Side-chain edits in a minibinder against a DUF1636 protein

The target is a DUF1636 domain-containing protein from Rhodobacterales.

Target sequence: MQCYNVTLWGGLRVTGAQPTLSICTTCRDGLEARLETRGGVRLAAHVVEEHARRPEIPMKLRGIRCMSQCKRSCIVSLGAPGKFTYVFGDLDPADKTHVAALFELVEKYTKSVDGFLDRRERPDILQASILGRFPPLESQSHLVSDLQAKAS

Starting minibinder sequence: GEKRIRSNLQLVAYALANAGVKVDPSFSKKVSRSSMVRHYLKYVAALERGDDALFEREMREFVRFLRKKVGGHFSPDFDEELFIRRAKFLLRN

Modelled complex:
Amino acid sequence: MQCYNVTLWGGLRVTGAQPTLSICTTCRDGLEARLETRGGVRLAAHVVEEHARRPEIPMKLRGIRCMSQCKRSCIVSLGAPGKFTYVFGDLDPADKTHVAALFELVEKYTKSVDGFLDRRERPDILQASILGRFPPLESQSHLVSDLQAKAS
Amino acid sequence: GEKRIRSNLQLVAYALANAGVKVDPSFSKKVSRSSMVRHYLKYVAALERGDDALFEREMREFVRFLRKKVGGHFSPDFDEELFIRRAKFLLRN
Repeated sequence: MQCYNVTLWGGLRVTGAQPTLSICTTCRDGLEARLETRGGVRLAAHVVEEHARRPEIPMKLRGIRCMSQCKRSCIVSLGAPGKFTYVFGDLDPADKTHVAALFELVEKYTKSVDGFLDRRERPDILQASILGRFPPLESQSHLVSDLQAKAS
Repeated sequence: GEKRIRSNLQLVAYALANAGVKVDPSFSKKVSRSSMVRHYLKYVAALERGDDALFEREMREFVRFLRKKVGGHFSPDFDEELFIRRAKFLLRN
């Protein structure tokens, strides 16, 4: 079992988990008949190629078949144990600036101890394309309250 | 100042944990904060001068020190070269 969110020497917070970028491989971008591949597969290929050039960026890549978002394609999510999780849509596999934005996001996310990034910290394309920002299930964030807590 | 050192040590601790070193409370009992800072000052000085060879040497010395102090915390799969490259990436502002 890996330790997450440990505090050392009275204040230094540490997590060891790599971010995971998940890419919906069944997403369509409208070019499927001409290119004979799904847009999500092409986006995934571009991300894999870019990471191969930049292995120093600590991330895991995975494909997910069907994320149930046919009107907001292409879809990705970014998360790590103990950190906020993000979902983004409207990504264009043919636009290299979208892939670049994903890598910029991962860099900022990795440097954030709990993975929280406000709107201004996100690359421009990833400000409006966000579909959700979710705290980890066991969160100490002030953004989370226990709706079942009893007054002591 | 002290805030930059703390945040950069958090990034280095993250890079160690990510590369396969168990950075937990027992680690902090065996490796003092002052020894982390001592090595940090050396490799960051090299990084700030743009001296990549010196940075890599100081990082290898840092890893050698850690193996002596907490060798049992290292995974057999620990990749020193990838750790050094990732640490350089994370410490570059």

All structures and effects described here are computed, and none has been measured by experiment.

Step 1. L90K places a positive charge in binder helix 5, where the leucine rests against target K111. Here the edit is predicted to lower binding, and the starting design remains the running best. The variant cannot be placed reliably on the target, possibly because a charge is a poor substitute for this nonpolar contact.

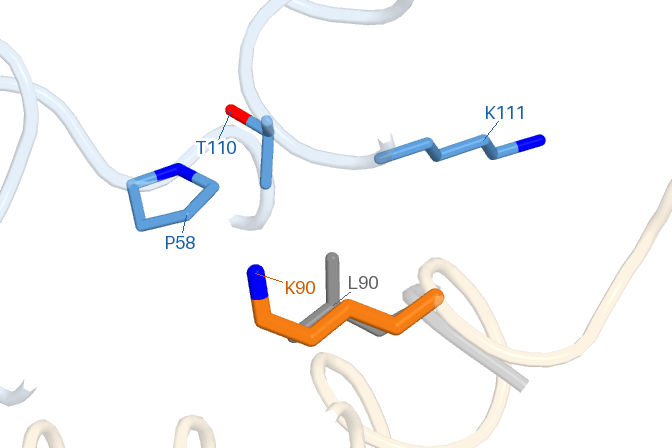
L90K with target P58, T110 and K111, showing the old side chain in gray, the new one in orange and target residues in blue. Only one of the repeated predictions is pictured each time, with dashes for its possible hydrogen bonds; the text goes by what most predictions agree on, which may be fewer bonds.

Step 2. S32A removes the hydroxyl from a binder loop serine that only grazes target W9. There is reason to expect that it makes binding weaker, and it is dropped. No dependable binding mode emerges, a result that so faint a contact does not explain.

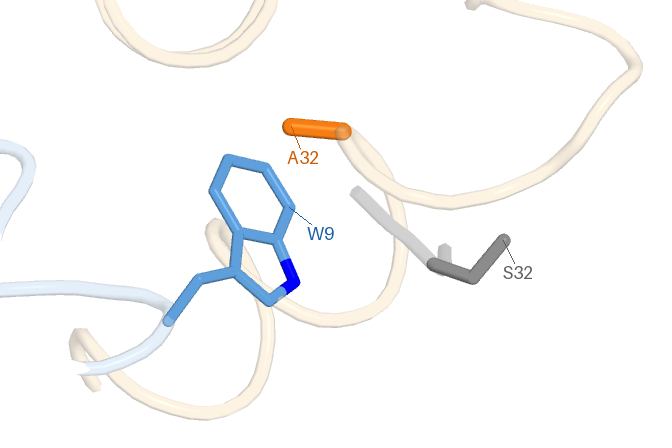
S32A beside target W9, with the variant laid onto the earlier design's pose.

Step 3. F89N puts a small amide in helix 5, replacing a ring that lies against target E56, I57 and E107. When it is introduced, the modelled complex is about as tight as before, so F89 stays. The asparagine hydrogen-bonds to target E107, while binder L90 loses its packing with target K111. The polar bond may roughly repay the lost packing.

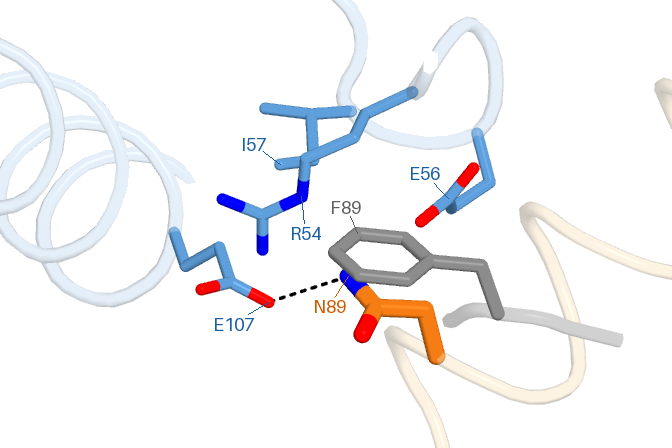
F89N with target R54, E56, I57 and E107.

Step 4. Y14F removes the hydroxyl from a helix 1 ring that contacts target T15, G16, P58 and T110. Within the binder, this change increases predicted affinity and gives a new running best. The ring keeps those partners and adds target Q18, and binder N18 gains a hydrogen bond to the target G16 backbone, although binder L90 stops packing against target K111. Without its hydroxyl, the ring probably settles better between the target loops.

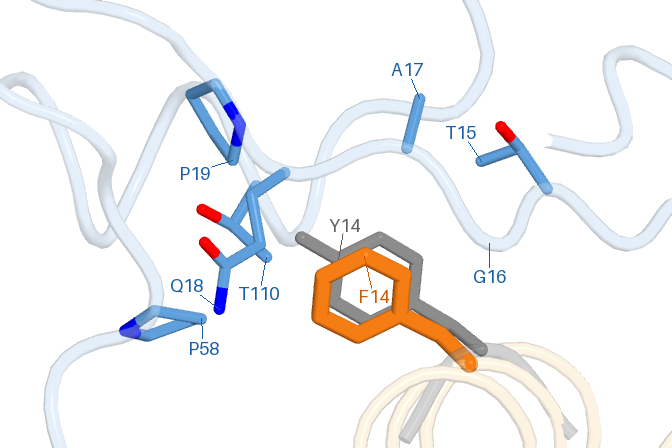
Y14F among target T15, G16, Q18, P58 and T110.

Step 5. F89R substitutes a long, charged side chain for the helix 5 ring, which now touches target E56, I57, P58 and E107. Here the edit sharply lowers predicted binding and is discarded. No reliable complex is obtained, so contacts cannot supply a reason, although this particular design may tolerate the substitution poorly.

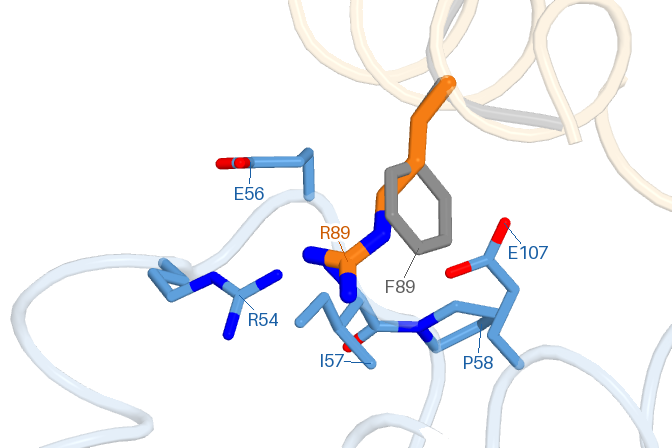
F89R near target R54, E56, I57, P58 and E107, with the variant laid onto the earlier design's pose.

Step 6. S7R lengthens a helix 1 residue that has no persistent contact with the target. There is reason to expect binding that is neither stronger nor weaker, and the running best stands. The arginine merely brushes target K111, probably too lightly to matter.

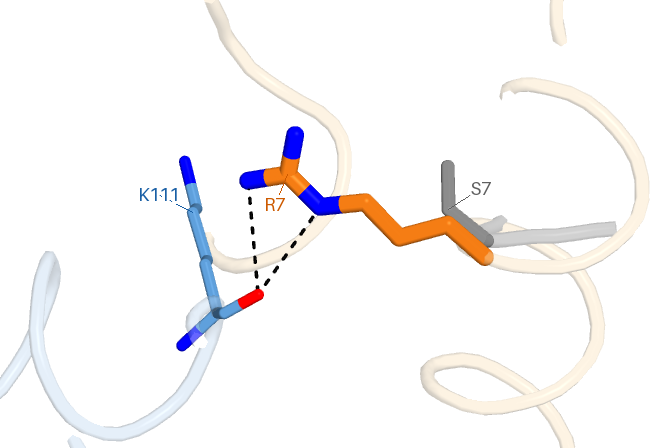
S7R beside target K111.

Step 7. R86M removes a charge from helix 5, where the arginine lies against target E56 and P58. When it is introduced, the predicted complex is tighter, and the edit joins Y14F in the running best. Methionine touches the same two residues. Since the arginine made no salt bridge there, an uncharged chain may provide similar packing at a lower cost in shedding water.

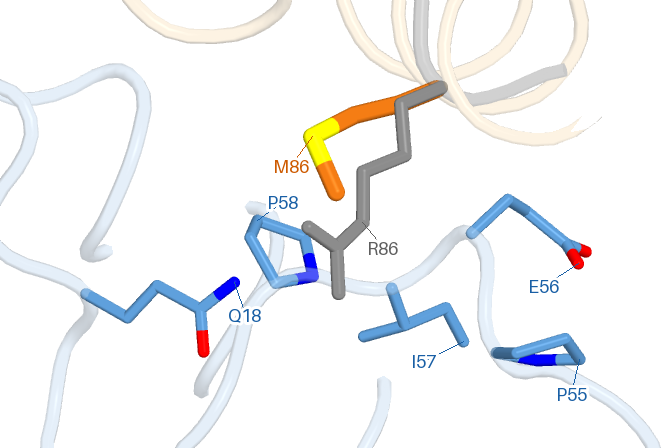
R86M with target Q18, P55, E56, I57 and P58.

Step 8. S7R is now made alongside M86, with the helix 1 serine still lacking a steady target partner. Within this binder, the change does not appreciably alter computed affinity and is not kept. The arginine hydrogen-bonds to the target K111 backbone and meets target V113, while binder R6 bonds to the target G11 backbone. These additions may only offset the cost of ordering flexible side chains.

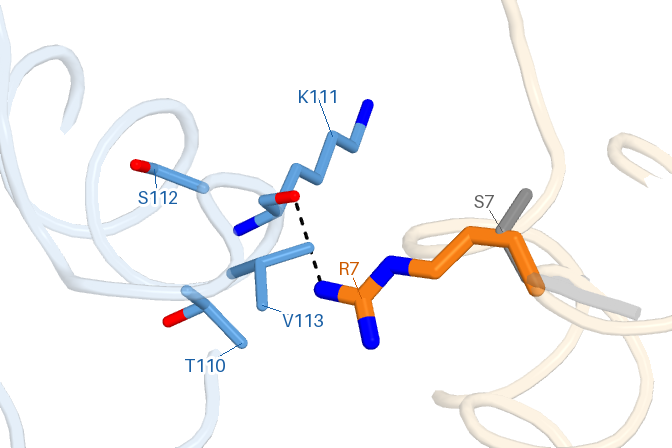
S7R with target T110, K111, S112 and V113.

Step 9. L90E introduces a negative charge at the helix 5 leucine, which now sits against target T110. Here the edit greatly lowers predicted binding, so L90 is retained. The variant finds no trustworthy placement. Because lysine also fared poorly, the position seems to prefer a nonpolar side chain to either charge.

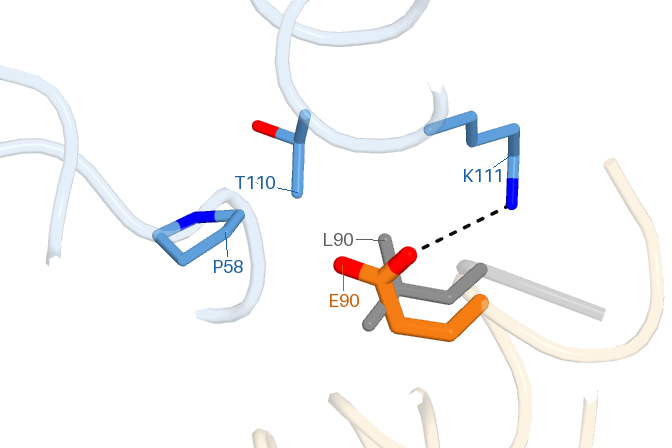
L90E with target P58, T110 and K111.

Step 10. R85T shortens a helix 5 arginine that contacts target P55 and E56 and forms a salt bridge with the latter. There is reason to expect weaker binding, and the edit is set aside. Threonine scarcely reaches target E56, so the lost charge pair and packing are the likely cause.

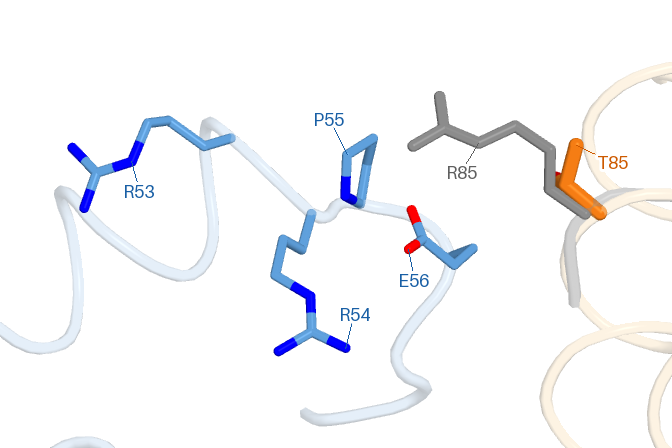
R85T with target R53, R54, P55 and E56.

Step 11. L82W enlarges a helix 5 leucine in marginal contact with target P55 and E56. When it is introduced, the modelled complex is weaker, and the running best is unchanged. Tryptophan hydrogen-bonds to the target P55 backbone and lies against target E56. These added contacts do not account for the decline.

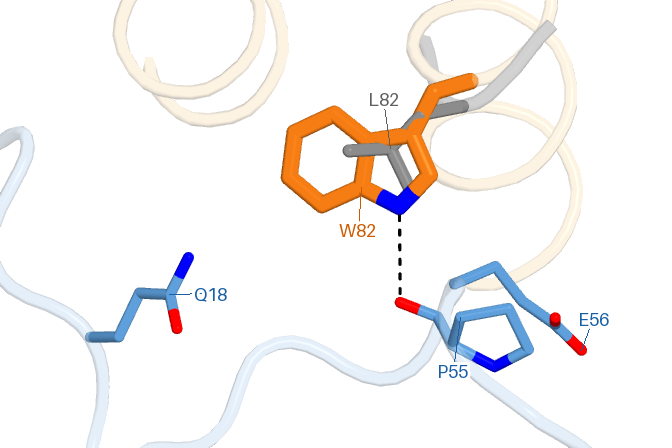
L82W with target Q18, P55 and E56.

Step 12. F14I puts a branched aliphatic chain in place of the helix 1 ring lodged among target T15, G16, Q18, P58 and T110. Within the binder, this change severely decreases predicted affinity, so F14 stays. Isoleucine only skims target T15, and binder N18 loses its bond to target G16, although binder R6 gains one to the target G11 backbone. The site apparently needs the reach and flat face that phenylalanine and tyrosine share.

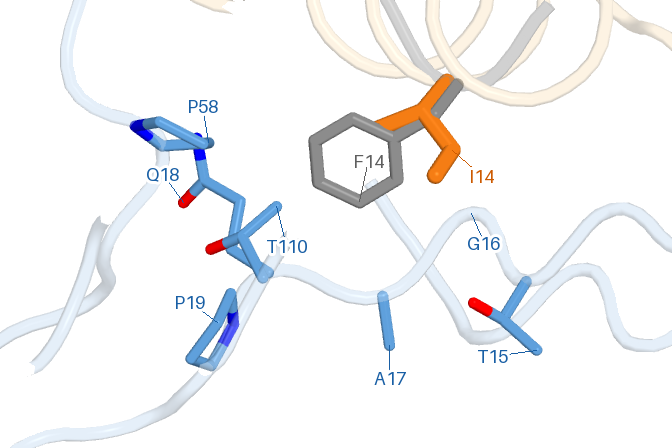
F14I among target T15, G16, Q18, P58 and T110.

Step 13. Y40M replaces a helix 3 tyrosine that makes no lasting target contact. Here the edit raises predicted binding and is carried forward with Y14F/R86M. Methionine has no steady target partner either. Elsewhere, binder R6 gains a hydrogen bond to the target G11 backbone, while binder F27 and M86 lose packing with target W9 and E56, respectively. The benefit is presumably indirect, perhaps arising from how the binder's helices fit together.

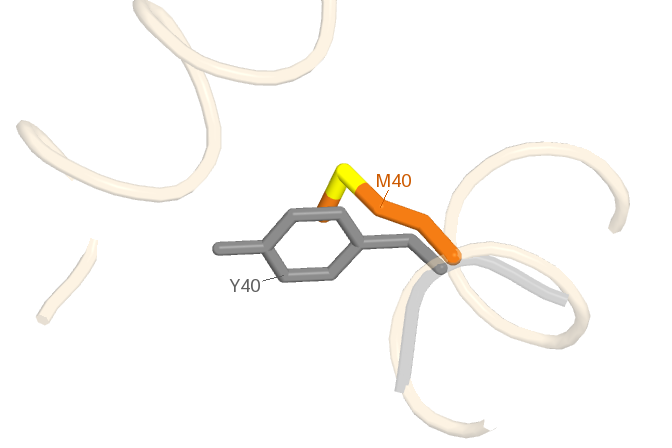
Y40M, with no target residue close enough to be drawn.

Step 14. S28T adds a methyl group to a helix 2 serine that nestles against target L8 and W9 and makes a backbone hydrogen bond to that tryptophan. There is reason to expect that it weakens binding, and it is not adopted. Threonine keeps the packing but loses the bond. Binder V23 and P25 also part from target L8 and V6, respectively, although binder F27 regains target W9. Branching may disturb the close fit of this segment.

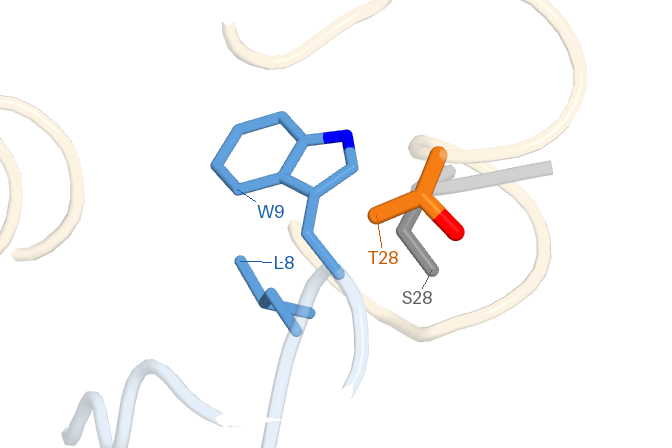
S28T with target L8 and W9.

Step 15. A17M extends a helix 1 alanine that lightly touches target M1 and G16. When it is introduced, the computed complex is tighter, and the edit enters the running best. Methionine lies along target V14, T15 and G16, and binder M86 recovers its contact with target E56. The longer chain probably fills space that alanine left open.

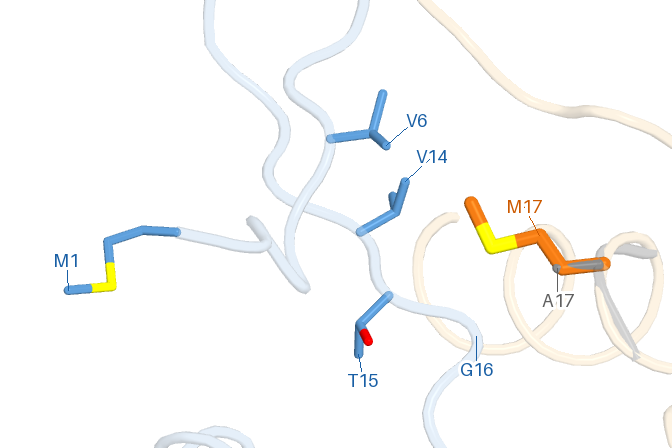
A17M with target M1, V6, V14, T15 and G16.

Step 16. A13F places a ring in helix 1 where alanine meets target V14. Within the binder, the change leaves expected affinity essentially unaltered, so A13 remains. Phenylalanine reaches target L8, W9, L12 and V14, but binder M17 loses target V14 and binder P25 loses target V6. The ring appears to gain contacts at the expense of other residues.

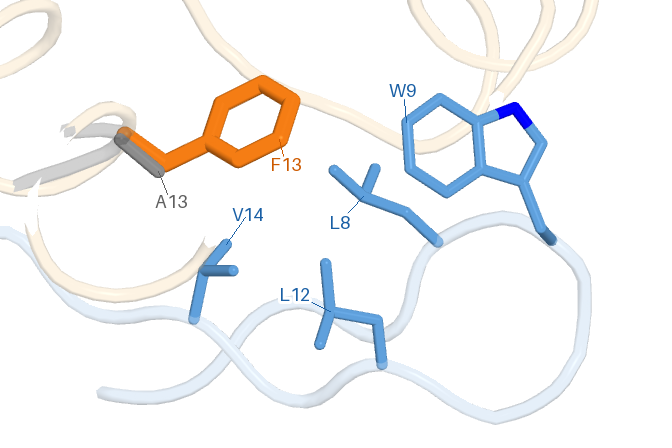
A13F with target L8, W9, L12 and V14.

Step 17. F89R is made again, now in the presence of A17M/Y40M/R86M, with the helix 5 ring still against target E56, I57, P58 and E107. Here the edit keeps predicted binding steady and is not carried forward. Arginine contacts target E56, forms a salt bridge with target E107 and makes a backbone hydrogen bond to target K111, but lies near the like charge of target R54. Binder R92 moves clear of that charge, binder L82 gains packing with target P55 and E56, and binder L11 loses target K111. Gains and losses plausibly cancel, and the contrast with step 5 suggests that tolerance at this position depends on the rest of the binder.

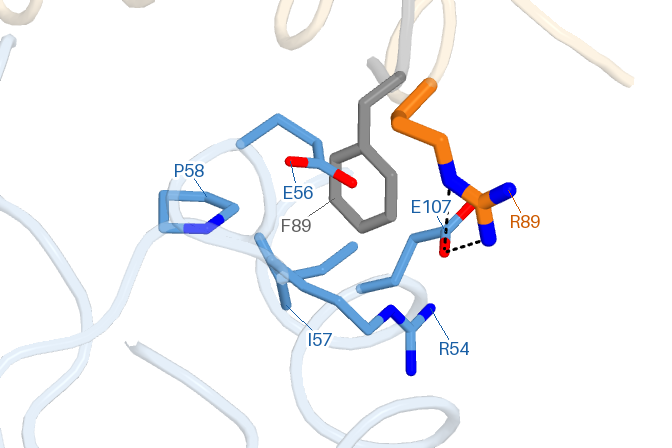
F89R with target R54, E56, I57, P58 and E107.

The best design overall carries Y14F/A17M/Y40M/R86M. It has a confidently modelled interface and is predicted to bind far better than the starting design.

Final sequence: GEKRIRSNLQLVAFALMNAGVKVDPSFSKKVSRSSMVRHMLKYVAALERGDDALFEREMREFVRFLRKKVGGHFSPDFDEELFIRMAKFLLRN

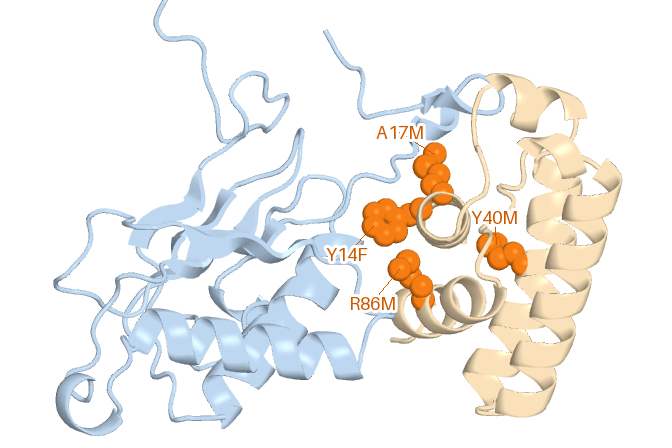
The final complex, with the target in pale blue, the binder in pale orange and the side chains that differ from the start as orange spheres.

Against this target, the predictions favor a binder whose helix 1 follows the strand and loop from target G11 to Q18. Binder position 14 does best with an aromatic ring lacking a hydroxyl, and position 17 with a long nonpolar chain such as methionine, while alanine suffices at 13. Binder R6, Q10 and N18 add hydrogen bonds to the target backbone. Near target W9, serine is preferred at binder positions 28 and 32, and away from the interface methionine is preferred to tyrosine at 40.

In helix 5, the predictions favor binder R85 paired with target E56, an uncharged methionine at 86 and leucine at 90. Binder F89 serves well, and neither asparagine nor arginine improves on it. The binder edits to avoid are a charge at 90, isoleucine at 14, threonine at 28 or 85, alanine at 32 and tryptophan at 82, while arginine at 89 is a risk that depends on its surroundings. Extra contacts alone, as at binder positions 7, 13 and 82, do not ensure stronger predicted binding.